Biochemist: The target is the molybdopterin synthase catalytic subunit from Pseudomonadota: MKEFNITPNIVSLQSISAMVENNGIGARSVFEGIVRNTNDGHEVKKLEYECYESLAIKEGDQILDEAIEKFDLIDAFCVHRVGTLEIGETAVIVVTTSGHRDQSFKGCRYIIDEVKVRVPIWKKEHYADGETEWLKGAG

The starting minibinder is: SLEDRILEAYDLVKEAADKKEAQGYIKLVKKLAKEFFEDIAKNGKSMSIEKKREKIGKMKEVLEKLEQ

Structural biologist: Every structure and effect described here is a computed prediction, not a measurement.

Biochemist: In the first trial, what effect does R53Q have on binding?

Structural biologist: Predicted binding suffers badly. The binder's Arg53, on helix 3, forms a salt bridge with target Glu114 and rests against Val117 and Arg118. The variant has no reliable placement, so I can only infer that glutamine lacks the necessary charge and reach.

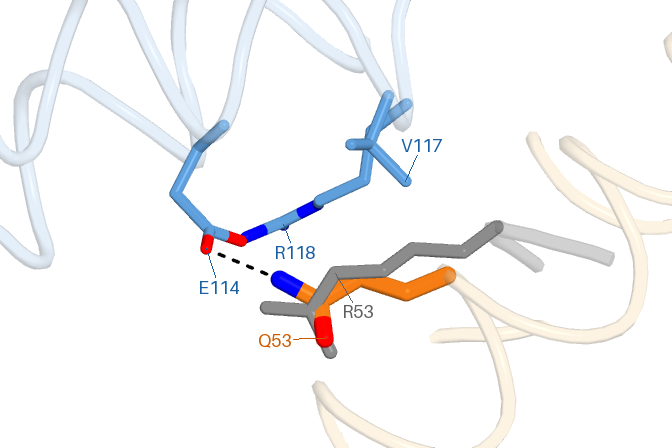
R53Q with target Glu114, Val117 and Arg118, showing the old side chain in gray, the new one in orange and target residues in blue. Throughout, dashed lines are the polar contacts of just the one model drawn; some don't hold up in repeat predictions, and the text doesn't count them.

Biochemist: How would F37L change engagement with the target?

Structural biologist: It greatly weakens predicted engagement. The binder's Phe37, on helix 2, nestles among target Tyr52, Leu55, Pro120 and Trp122. With leucine the docking becomes uncertain, perhaps because a smaller side chain cannot cover this hydrophobic patch as the ring does.

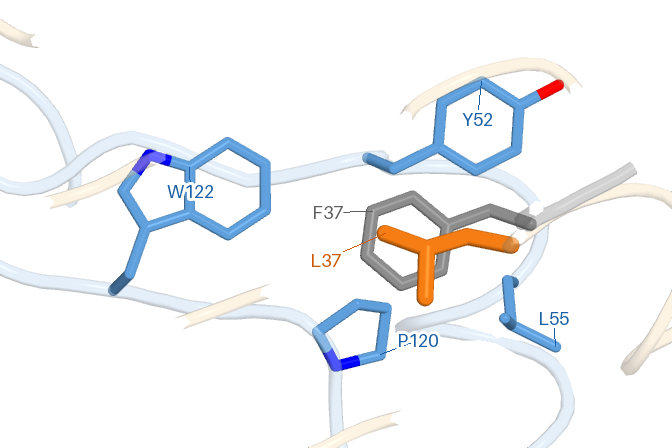
F37L overlaid on the earlier pose, with target Tyr52, Leu55, Pro120 and Trp122.

Biochemist: With V13I/F37Y, is binding increased, decreased or unchanged?

Structural biologist: Decreased in the prediction, with no dependable bound arrangement. The binder's Val13, on helix 1, has no consistent target contact. Tyrosine keeps the ring at binder position 37 but adds a hydroxyl that the patch may tolerate poorly. Either change could be responsible.

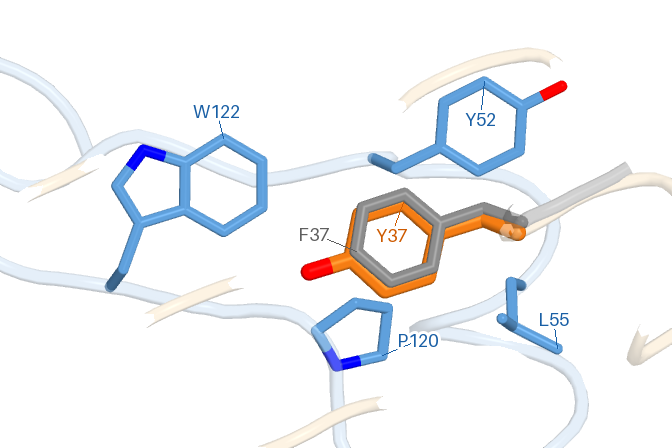
F37Y overlaid on the earlier pose, with target Tyr52, Leu55, Pro120 and Trp122.

Biochemist: Does the K51E variant hold on more tightly?

Structural biologist: As modelled, yes, and it becomes the current lead. Neither lysine nor glutamate at this helix 3 position steadily touches the target, so contacts don't explain why reversing the charge helps.

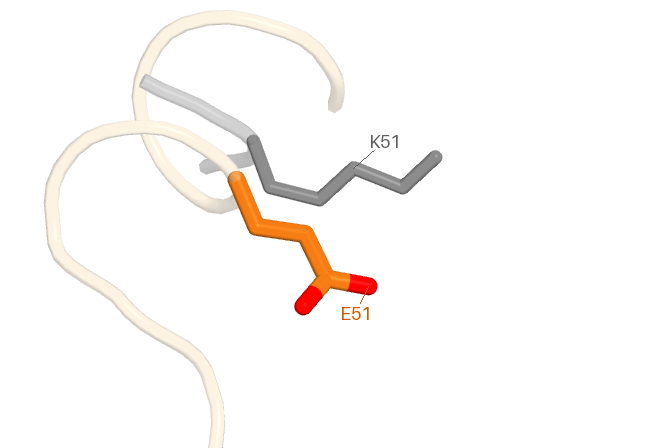
K51E, with no target residue near enough to draw.

Biochemist: Does binding get better or worse with I40M/L63F?

Structural biologist: Much worse, the prediction says. The binder's Ile40, on helix 2, leans on target Leu55, while its Leu63, on helix 3, meets target Trp122. The variant cannot be placed with confidence. Flexible methionine or bulky phenylalanine might spoil the fit, but their effects aren't separated.

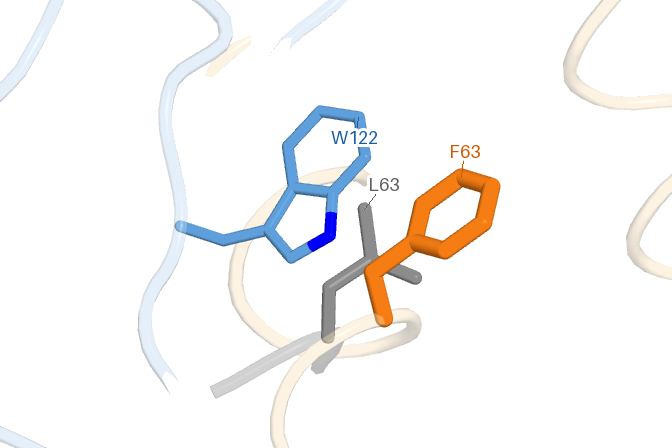
L63F beside target Trp122.

Biochemist: Is E64A a better binder, a worse one or equivalent?

Structural biologist: A worse binder, as computed. Its Glu64, on helix 3, lies against target Trp122 and Lys123, which alanine only grazes. That suggests the side chain's length provides useful packing.

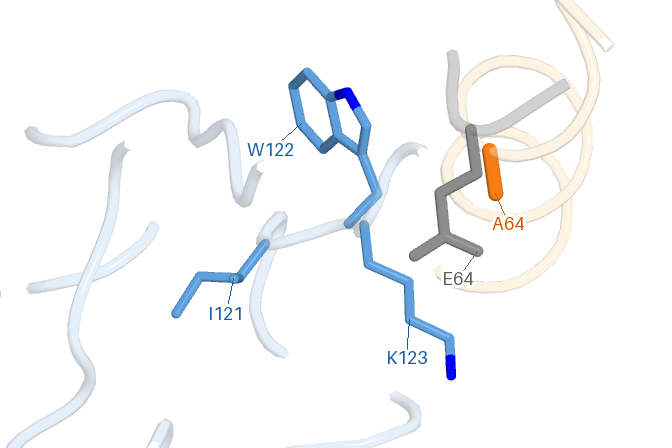
E64A with target Ile121, Trp122 and Lys123.

Biochemist: How would you characterise the effect of I40N?

Structural biologist: Very unfavourable for predicted binding, leaving no trustworthy pose. The binder's Ile40 offers a hydrocarbon surface to target Leu55, and polar asparagine is presumably a poor substitute.

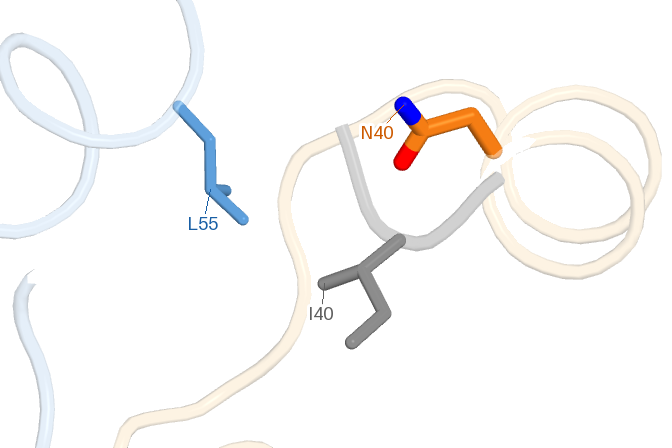
I40N overlaid on the earlier pose, with target Leu55.

Biochemist: What would E38L do to engagement?

Structural biologist: It sharply weakens modelled engagement. In the current lead, Glu38 on helix 2 sits against target Tyr52; with leucine, the binder's placement is unsettled. A polar side chain may better suit the tyrosine's hydroxyl, and the starting design does show a hydrogen bond between these residues.

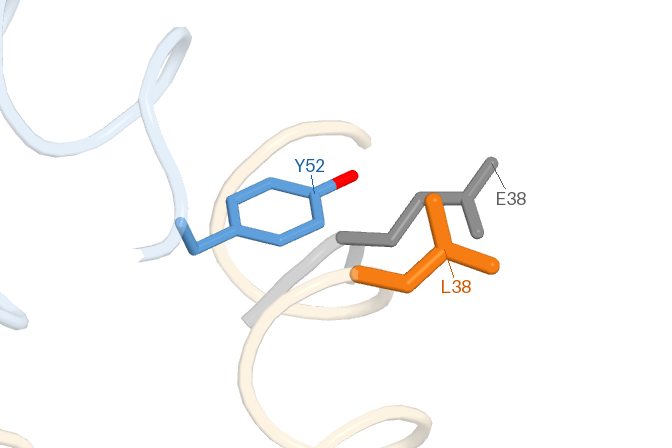
E38L beside target Tyr52.

Biochemist: How would you classify binding with A41E/E67D?

Structural biologist: Increased, by prediction, so both changes join K51E in the current lead. The binder's Ala41, on helix 2, touches target Leu55 and makes a backbone hydrogen bond to Lys58. Glutamate keeps both, meets target Ser54, and hydrogen-bonds to Tyr52 and Ser54. On helix 3, shortening Glu67 to aspartate loses a salt bridge to target Lys124 in this model. The new hydrogen bonds plausibly drive the gain, though neither change is tested alone.

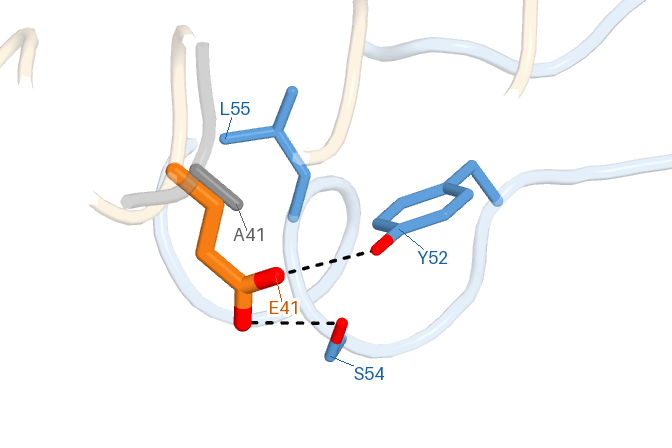
A41E with target Tyr52, Ser54 and Leu55.

Biochemist: Does K45Q/K65L grip the target more tightly?

Structural biologist: Seemingly not; its predicted grip stays similar, and the current lead stands. Binder position 45, in a loop, makes no lasting contact as lysine or glutamine. On helix 3, Lys65 has no steady partner either, and leucine merely brushes target Leu135.

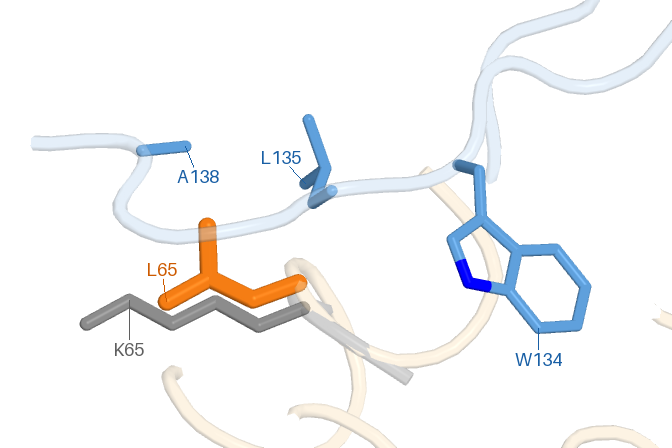
K65L with target Trp134, Leu135 and Ala138.

Biochemist: Is binding better or worse with E41R/E61A?

Structural biologist: It is expected to be far worse, and no convincing complex emerges. The binder's Glu41 can accept hydrogen bonds from target Tyr52 and Ser54, whereas arginine is a bulkier donor and brings positive charge near Lys58. That is the likelier cause, although Glu61 on helix 3 could matter despite having no regular target contact.

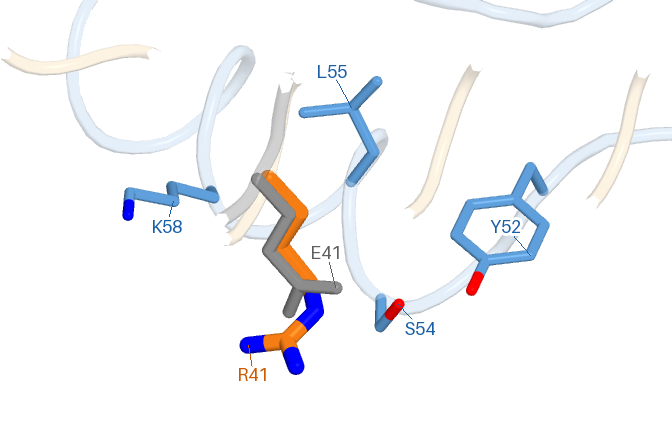
E41R with target Tyr52, Ser54, Leu55 and Lys58.

Biochemist: How does E38R/R53M rate as a binder?

Structural biologist: Far worse in the prediction, with its docking in doubt. The binder's Glu38 now only skims target Tyr52, but its Arg53 still pairs with target Glu114 and contacts Val117 and Arg118. Methionine, like glutamine earlier, cannot form that salt bridge. Arginine at binder position 38 may also contribute.

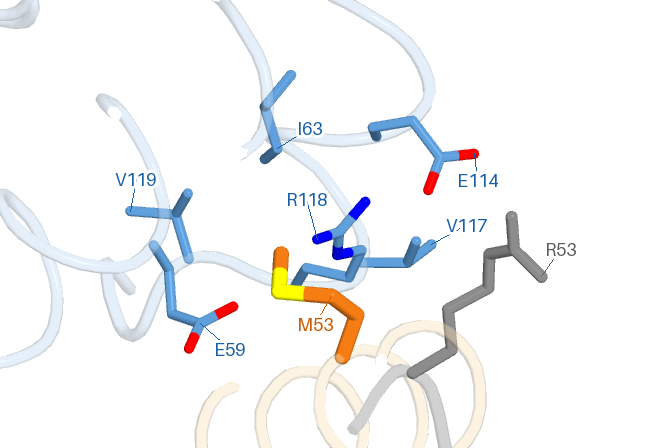
R53M overlaid on the earlier pose, with target residues including Glu114, Val117 and Arg118.

Biochemist: What is the effect of K45D/I56L?

Structural biologist: Favourable: predicted binding improves, and both changes enter the current lead. In the binder's loop, Asp45 gains a salt bridge to target Lys58 that neither lysine nor glutamine offers. On helix 3, Ile56 contacts target Arg118 and Pro120, while leucine keeps Arg118 and trades Pro120 for Glu59. The charge pairing, the repacking or both could account for the gain.

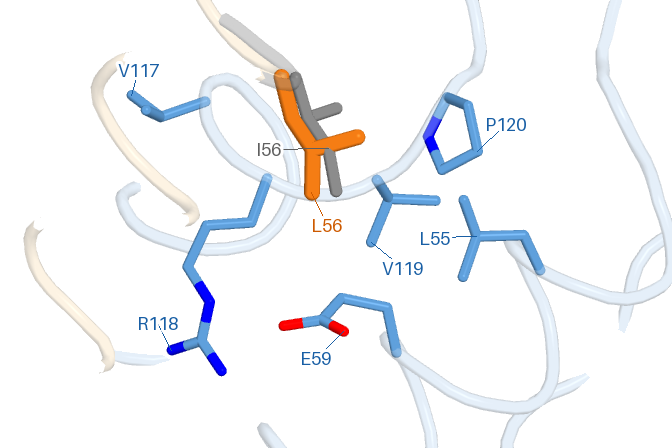
I56L with target residues including Glu59, Arg118 and Pro120.

Biochemist: How would K19L/L63N alter engagement?

Structural biologist: It greatly weakens computed engagement. Binder position 19, on helix 2, touches target Trp134 before and after, and position 63 likewise keeps target Trp122, so the contacts alone don't explain it. Polar asparagine may be a poorer partner for tryptophan than leucine is, but K19L cannot be excluded.

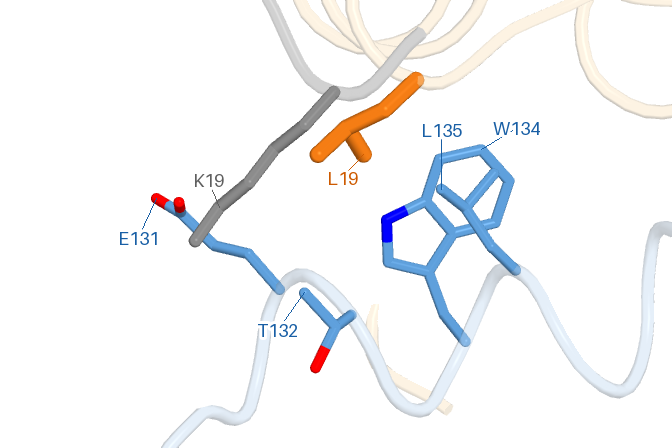
K19L with target Glu131, Thr132, Trp134 and Leu135.

Biochemist: Does L66Y increase binding, decrease it or leave it unchanged?

Structural biologist: It decreases predicted binding. The binder's Leu66, near the end of helix 3, scarcely reaches target Ala138, whereas tyrosine settles against target Trp134. The design gains contact yet fares worse, for reasons that remain unclear.

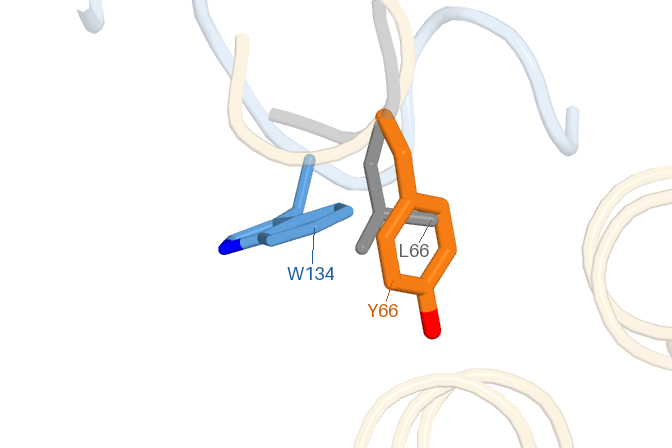
L66Y beside target Trp134.

Biochemist: Does F37V/K60R hold the target more tightly?

Structural biologist: Seemingly not; its modelled grip loosens drastically, and its position is uncertain. The binder's Lys60, on helix 3, hydrogen-bonds to the backbone of target Val115, Lys116, Val119 and Ile121, and lies along Val119 and Pro120. Arginine's broad tip may not fit where lysine's compact ammonium group does. Valine also removes the ring at binder position 37, so the loss cannot be assigned to one change.

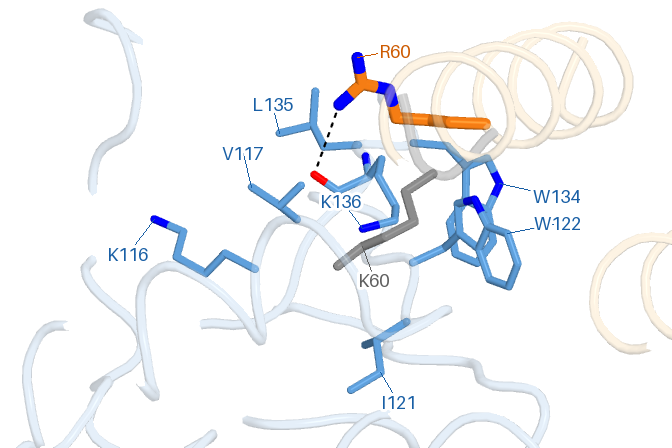
K60R with target residues including Lys116, Val117, Ile121 and Trp122.

Biochemist: Which design is best overall?

Structural biologist: The one carrying A41E/K45D/K51E/I56L/E67D, predicted to bind far better than the start, with a confidently modelled interface: SLEDRILEAYDLVKEAADKKEAQGYIKLVKKLAKEFFEDIEKNGDSMSIEEKREKLGKMKEVLEKLDQ

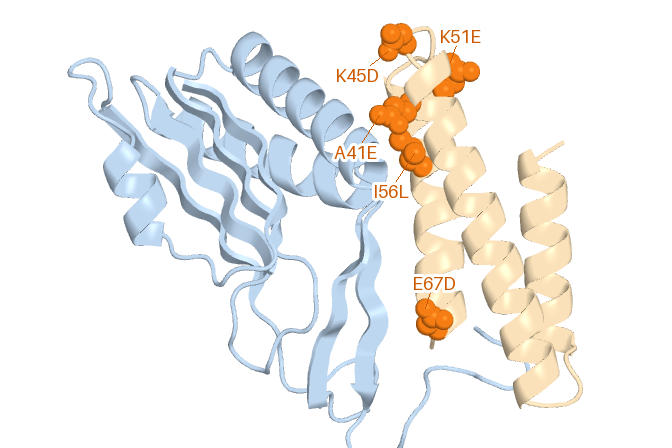
The final complex, with the target pale blue, the binder pale orange and side chains that differ from the start as orange spheres.

Biochemist: What does this target want from a binder?

Structural biologist: The predictions favor a hydrophobic centre: binder Phe37 against target Tyr52, Leu55, Pro120 and Trp122, flanked by the binder's aliphatic Ile40 and Leu63. They also favor binder Lys60 donating hydrogen bonds to the target backbone, Arg53 pairing with target Glu114, and Glu64 reaching target Trp122. Binder Lys52 pairs with target Glu59, though no trial tests it.

The best design adds binder Glu41 for target Tyr52 and Ser54, and Asp45 for target Lys58. These arrive with Asp67 and Leu56 respectively, so individual credit is uncertain, and Asp67 does bridge to target Lys124 in the final model. Binder Glu51 helps without a steady contact.

On the binder, the predictions argue against shrinking Phe37 or Glu64, making Ile40 polar, neutralising Arg53, and placing leucine at 38 or tyrosine at 66. Paired changes also caution against arginine at 41 or 60, and phenylalanine or asparagine at 63.